User: My target is a bacterial rubrerythrin diiron-binding domain-containing protein, possibly just one domain of it. The site lies mostly along its helices, and the binder is a 68-residue minibinder.

Target: MSHQRNEPLDWNTMSIEDVLLLAIEDEEQARDYYRHAAGLTGNAHTRATLLRLSEMEQGHADQLRAELQELQMQKELETGIAD

Starting binder: SSRKKAIISFFEKKLEEYAAIYDEIASSSDGDDDDDDDDDDDDTRFILWALSRKAKKAQELYDIVKSS

Co-folded model of the target and the binder:
Amino acid sequence: MSHQRNEPLDWNTMSIEDVLLLAIEDEEQARDYYRHAAGLTGNAHTRATLLRLSEMEQGHADQLRAELQELQMQKELETGIAD
Amino acid sequence: SSRKKAIISFFEKKLEEYAAIYDEIASSSDGDDDDDDDDDDDDTRFILWALSRKAKKAQELYDIVKSS
Repeated sequence: MSHQRNEPLDWNTMSIEDVLLLAIEDEEQARDYYRHAAGLTGNAHTRATLLRLSEMEQGHADQLRAELQELQMQKELETGIAD
Repeated sequence: SSRKKAIISFFEKKLEEYAAIYDEIASSSDGDDDDDDDDDDDDTRFILWALSRKAKKAQELYDIVKSS
């Protein structure tokens, strides 16, 4: 069961915080995946497209991290602990 | 809550972006009569597959956020 840390309690479903953590990991993996693939292709069109996708995923990860930080700050204030 | 609404809105925007890019790439490949480069077709199919997997995952996470 959950936990005693800063995380909200989990149940049968992932919490919003858990979703954000997973989503961030997925976006950063995709960013790295596209960037790596762009470095391997000899096709300039493919490379440009992969780099564009990598940049998009980095932007998504940045936005998700900002949302996670806001959520964690709200939780800390509710428990009387500021980070 | 407003935090949950912001996160839902982020996923909705992300899903729209994936769909728009998917259509853009698929249209340039599908509508062209240019021959020919089999390597380019394979690259395009890979990119479309990767986009569809990301969209599917984003949809799954979006559903979880909405139901939480």

How do they meet?

Advisor: Two binder helices lie against a surface that mixes nonpolar target residues, such as V19, L20 and L53, with acidic ones, such as D26, E27 and E67. Every structure and outcome here is predicted, and none is measured. Each candidate is built on and compared with the current lead, initially the starting binder, and its substitutions carry forward only if it comes out ahead.

User: What does A6P/I7A/I64V do?

Advisor: It comes out far behind in the prediction. In helix 1, A7 gives up isoleucine's packing against target L20 and E67, and proline may distort the backbone. In helix 2, position 64 shifts from target M14 and V19 to W11. No single substitution can be blamed.

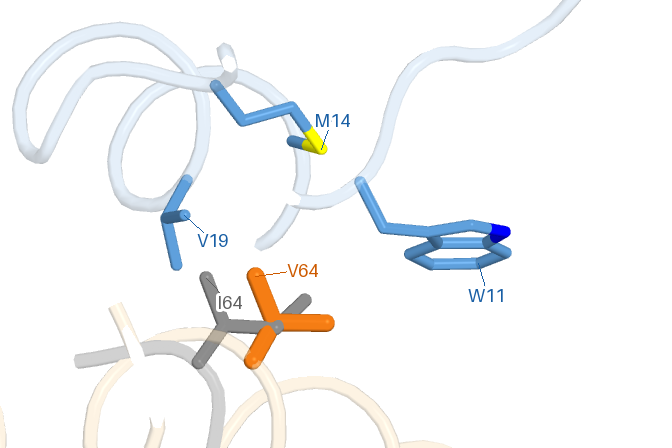
Binder I64V, with the old side chain gray, the new one orange, and target W11, M14 and V19 blue. These views use one predicted model apiece and draw its polar contacts as dashes; the text follows the consensus of the predictions, so the two can differ.

User: And K4F/E17D?

Advisor: The predicted effect is negative. F4 still meets target I16, and the shorter D17 keeps the hydrogen bond to target H60. Binder I64 loses target V19, but the contacts offer little other explanation.

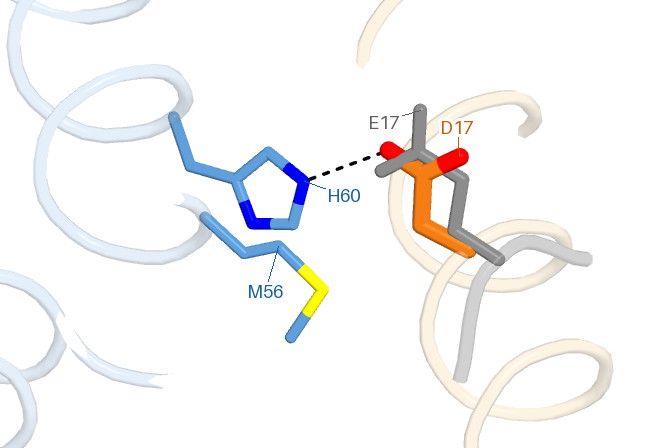
Binder E17D beside target M56 and H60.

User: What about R3L/K54L?

Advisor: It is predicted to be very harmful, and the binder cannot be placed reliably. R3 and K54 normally form salt bridges with target E67 and E27, respectively. Leucine can make neither, which may explain the loss.

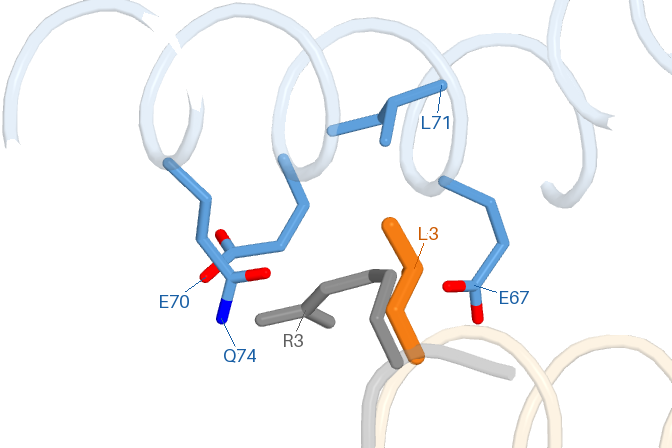
Binder R3L with target E67, E70, L71 and Q74.

User: How does F46M/L61F fare?

Advisor: It comes out ahead in the prediction and becomes the current lead. In helix 2, F61 keeps leucine's contacts with target V19 and A23 and adds L22 and D26, while M46 only grazes target Y33, where phenylalanine packed. The broader ring at 61 plausibly outweighs that loss and binder K57's lost salt bridge, though neither substitution is tested alone.

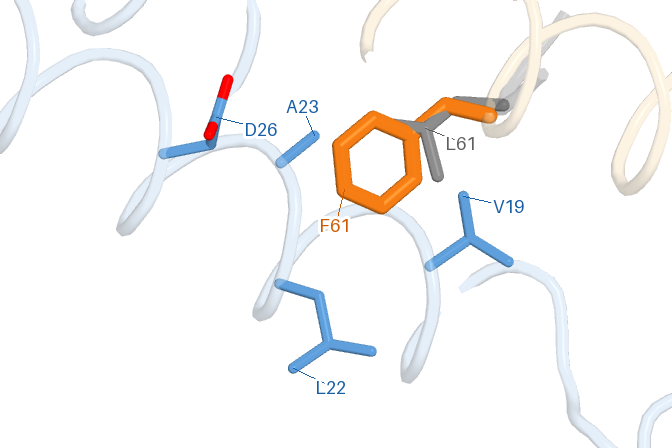
Binder L61F against target V19, L22, A23 and D26.

User: What happens with R3L/A50S?

Advisor: This pair is predicted to be neutral. L3 keeps target L71 but loses the salt bridge to E67, while the S50 hydroxyl adds a hydrogen bond to target Y34. The effects may cancel, or both may be small.

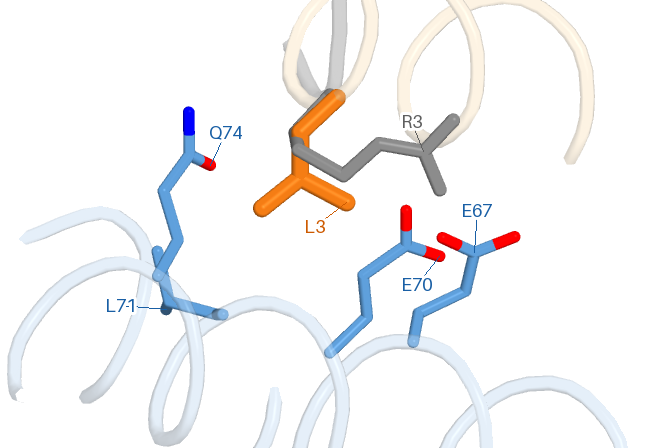
Binder R3L near target E67, E70, L71 and Q74.

User: And R3M/K57L?

Advisor: By the model, it is less likely to bind. M3 loses the salt bridge to target E67. L57 settles against target D26 as binder F61 leaves that residue, so the new packing may merely displace the old.

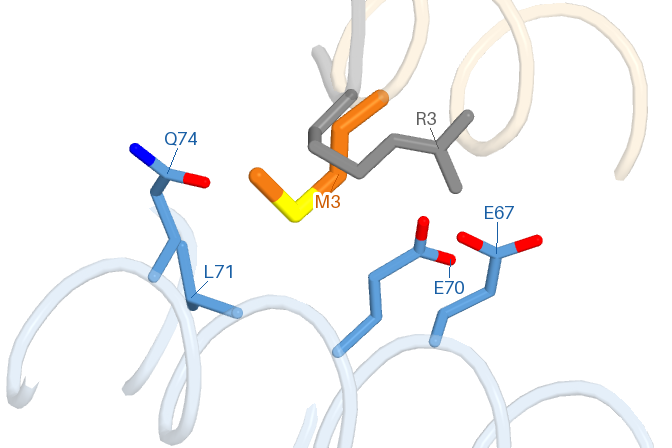
Binder R3M with target E67, E70, L71 and Q74.

User: What does E17Y/K57P do?

Advisor: The predicted effect is strongly negative, with no dependable binding arrangement. Tyrosine replaces a glutamate that hydrogen-bonds to target H60. Proline, which lacks a backbone amide hydrogen, probably disrupts helix 2.

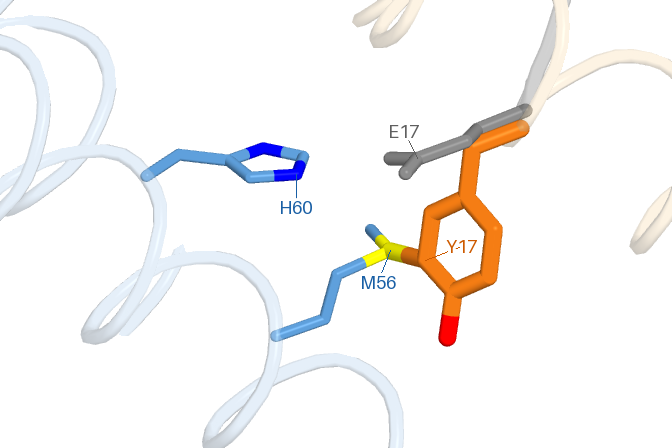
Binder E17Y beside target M56 and H60.

User: How about I21A/F61M/I64E?

Advisor: It falls far behind in the prediction. A21 loses isoleucine's packing against target L53 and M56, M61 retains only target A23, and E64 puts a charge against target W11. Thinner nonpolar coverage on both helices is a likely cause.

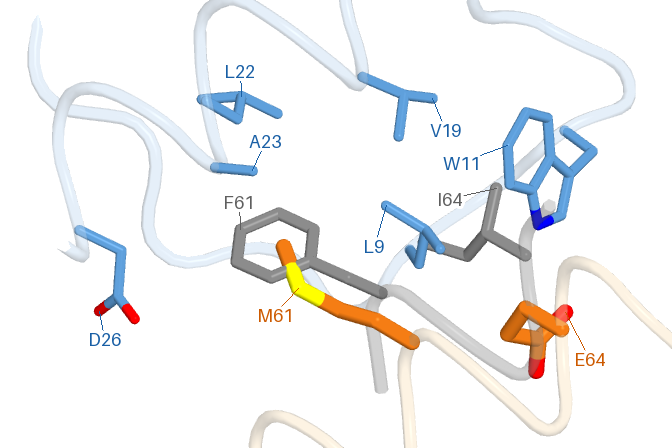
Binder F61M/I64E with target L9, W11, V19, L22, A23 and D26.

User: And E24R/V65T?

Advisor: It is predicted to be harmless, without being an improvement. R24 loses the salt bridge to target R52, and T65 only brushes target V19, where valine packed. Neither original contact appears essential.

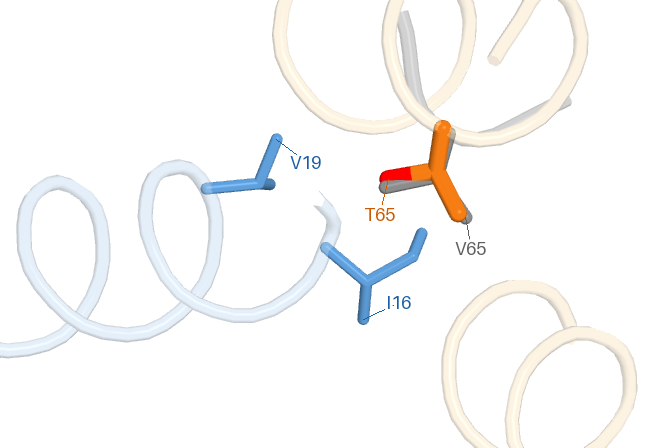
Binder V65T near target I16 and V19.

User: What comes of F10I/I21Y/F61Y?

Advisor: This candidate is predicted to be deleterious. Y21 adds target R52, and Y61 reaches target L9 and hydrogen-bonds to D26. However, I10 loses target H60, and binder K54 and D43 lose polar links to target D26 and T46. The added contacts apparently do not compensate.

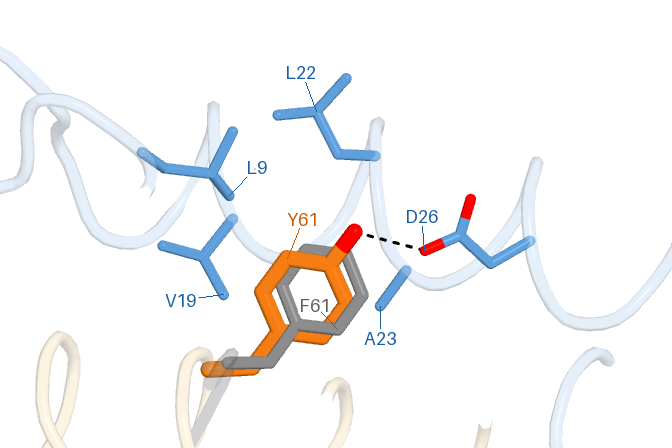
Binder F61Y among target L9, V19, L22, A23 and D26.

User: What about M46A/I64N?

Advisor: It comes out behind in the prediction. A46 loses methionine's light touch on target Y33. N64 still meets target W11, but a polar amide probably suits that ring less well than isoleucine does.

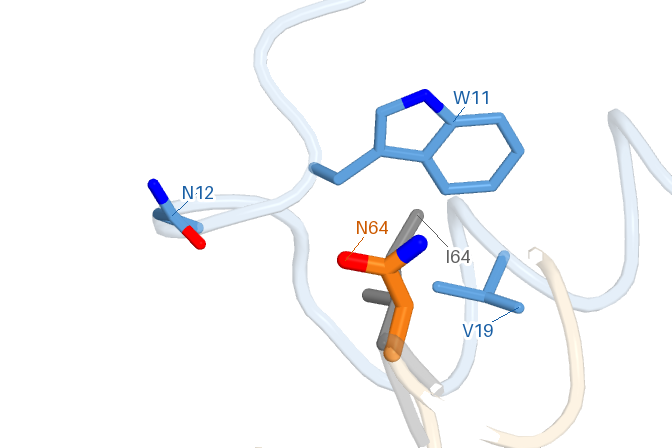
Binder I64N beside target W11, N12 and V19.

User: And F11I/Y18L?

Advisor: The model makes it much less likely to bind and finds no convincing placement. In the current lead, these helix 1 rings rest on the target, F11 on A23 and Y18 on M56 and E57. Both replacements are smaller, and leucine cannot reproduce tyrosine's hydrogen bond to target E57, so either could be responsible.

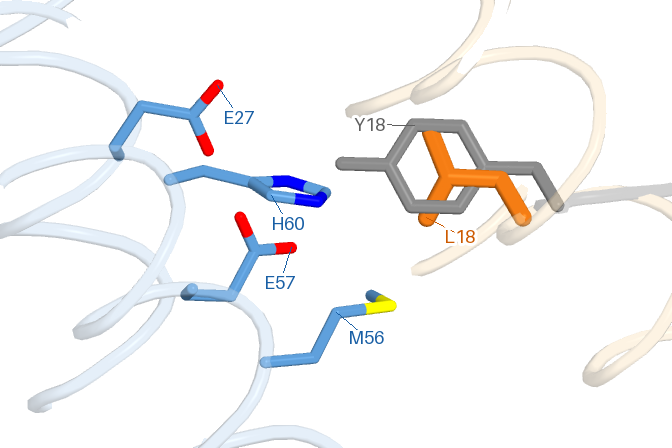
Binder Y18L with target E27, M56, E57 and H60.

User: How does A6R/A50S/I64V fare?

Advisor: It is predicted to be beneficial and takes over as the current lead. R6 forms salt bridges with target E67 and E70, where alanine made little contact. S50 hydrogen-bonds to target Y34, and V64 stays on target W11. Arginine's match to the acidic patch is an attractive explanation, but its contribution is not isolated.

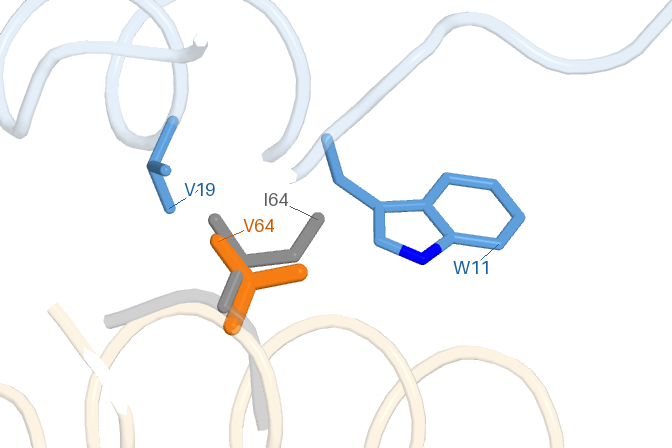
Binder I64V beside target W11 and V19.

User: What does R3L/A19G/K57M do?

Advisor: It comes out about level in the prediction. L3 trades a hydrogen bond to target Q74 for packing against E67. Position 19 has no stable target contact either way, and M57, like the lysine, only skims the surface.

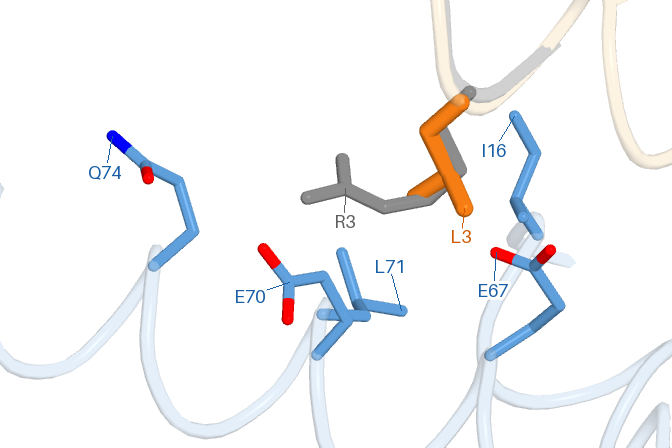
Binder R3L with target I16, E67, E70, L71 and Q74.

User: And R6H/F10L/K14E?

Advisor: The predicted effect is neutral. H6 replaces arginine's salt bridges with a hydrogen bond to target E67, L10 keeps only target Q63, and E14 turns a salt bridge with target E27 into a like-charge encounter. New packing by binder R3, K4 and I7 may compensate, but the contacts do not fully explain this tolerance.

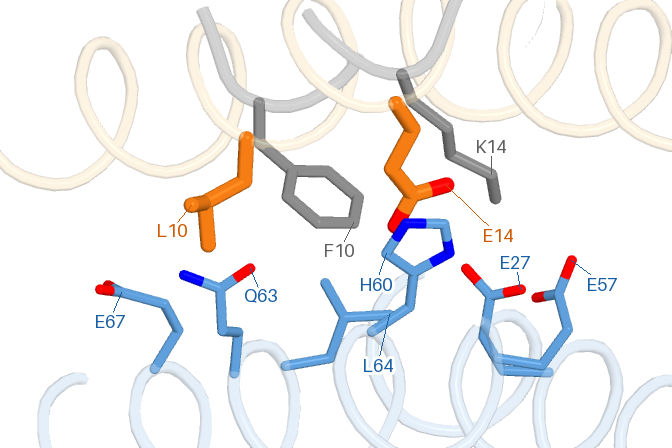
Binder F10L/K14E with target E27, E57, H60, Q63, L64 and E67.

User: What about M46V/L51S?

Advisor: It is predicted to be strongly deleterious. Position 46 moves from target L50 to Y33, and the small, polar S51 loses leucine's contact with target L53. Helix 2 probably needs to cover these target leucines.

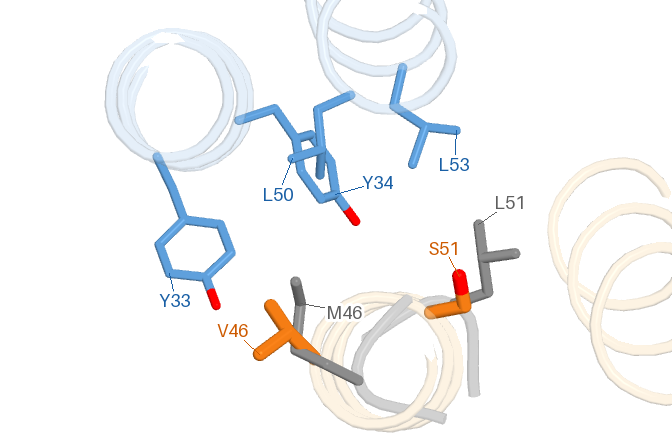
Binder M46V/L51S near target Y33, Y34, L50 and L53.

User: What happens with R6L/Y18D/K57I?

Advisor: The prediction puts it far behind. L6 loses the salt bridges to target E67 and E70, while I57 rests against target D26. D18 gives up tyrosine's packing and hydrogen bond and brings a negative charge near target E57. Both candidates that remove Y18 do very poorly, suggesting that it matters, although both carry other substitutions.

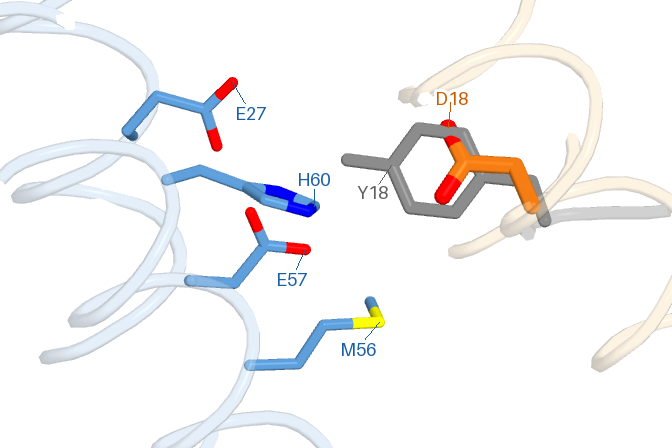
Binder Y18D with target E27, M56, E57 and H60.

User: How about K54E/K57F/D63N?

Advisor: By the model, it is about as likely to bind as the current lead. E54 loses salt bridges to target D26 and E27 and sits near like charges, but hydrogen-bonds to target H3. F57 finds target R5, and position 63 stays off the interface. A positive charge at 54 thus seems dispensable here, so its removal alone may not explain the R3L/K54L result.

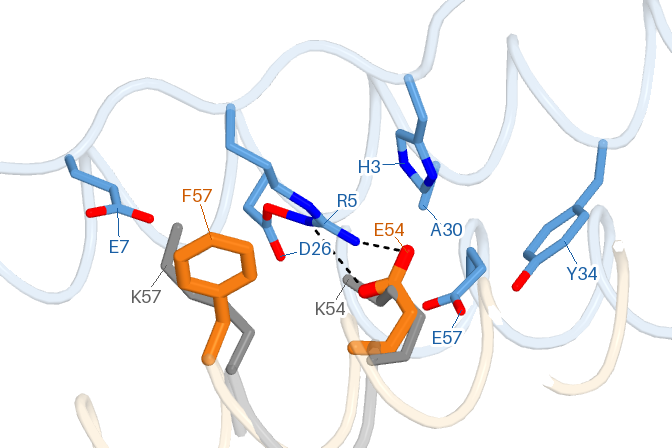
Binder K54E/K57F with target H3, R5, E7, D26, A30, Y34 and E57.

User: And K14A/D39E/E60R?

Advisor: The predicted effect is positive, making this the current lead. A14 gives up the salt bridge to target E27, while binder Y18 gains hydrogen bonds to target E27 and H60, perhaps because alanine leaves it room. R60 makes a new contact with target W11, and position 39 has no lasting partner before or after. The credit cannot be divided among them.

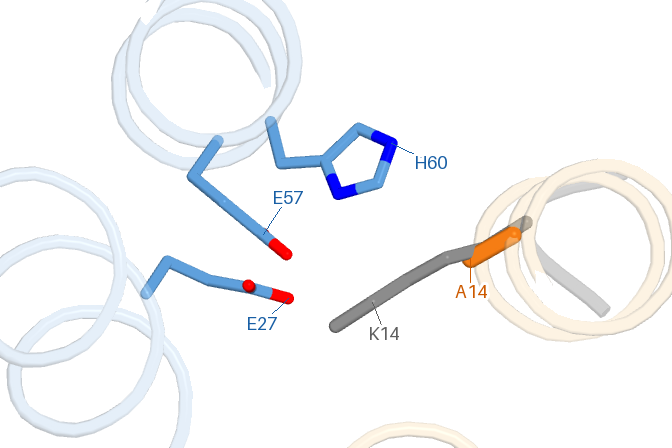
Binder K14A beside target E27, E57 and H60.

User: Which design is best overall, and what does this target want?

Advisor: The best carries A6R/K14A/D39E/F46M/A50S/E60R/L61F/I64V. It comes out far ahead of the start in the prediction, with a confidently modelled interface.

Final binder: SSRKKRIISFFEKALEEYAAIYDEIASSSDGDDDDDDDEDDDDTRMILWSLSRKAKKAQRFYDVVKSS

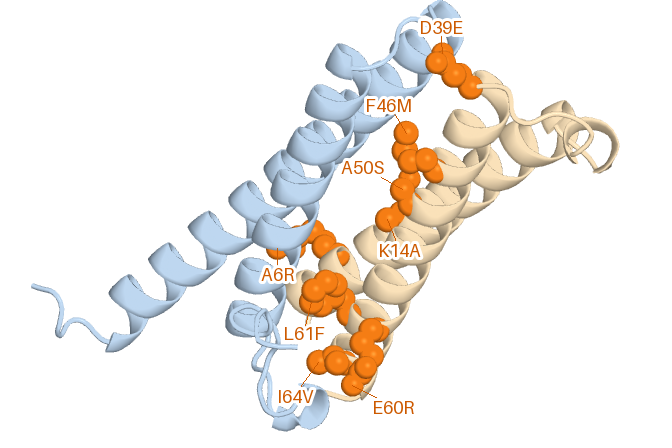
The final complex, with the target pale blue, the binder pale orange and side chains that differ from the start as orange spheres.

The predictions favor nonpolar packing from both helices, supported by polar contacts, though each preference is inferred from combined substitutions. On helix 1, they favor I7 against target L20, aromatic F11 against V19 and A23, and I21 against L53 and M56. Tyrosine suits position 18, where it both packs and hydrogen-bonds among target E27, E57 and H60. The best design also has a small residue at 14 and arginine at 6, facing target E67 and E70.

On helix 2, they favor phenylalanine at 61 over target V19, L22 and A23, with leucine kept at 51 and methionine at 46 near target L50. Serine at 50 offers a hydroxyl to target Y34, while nonpolar V64 and the long R60 side chain meet target W11.

The predictions argue against prolines within the helices, replacing Y18, shrinking binder positions 7, 21 or 51, and making 64 polar. Salt bridges from binder positions 3, 14, 24 and 54 appear more negotiable than coverage of the target's nonpolar patches.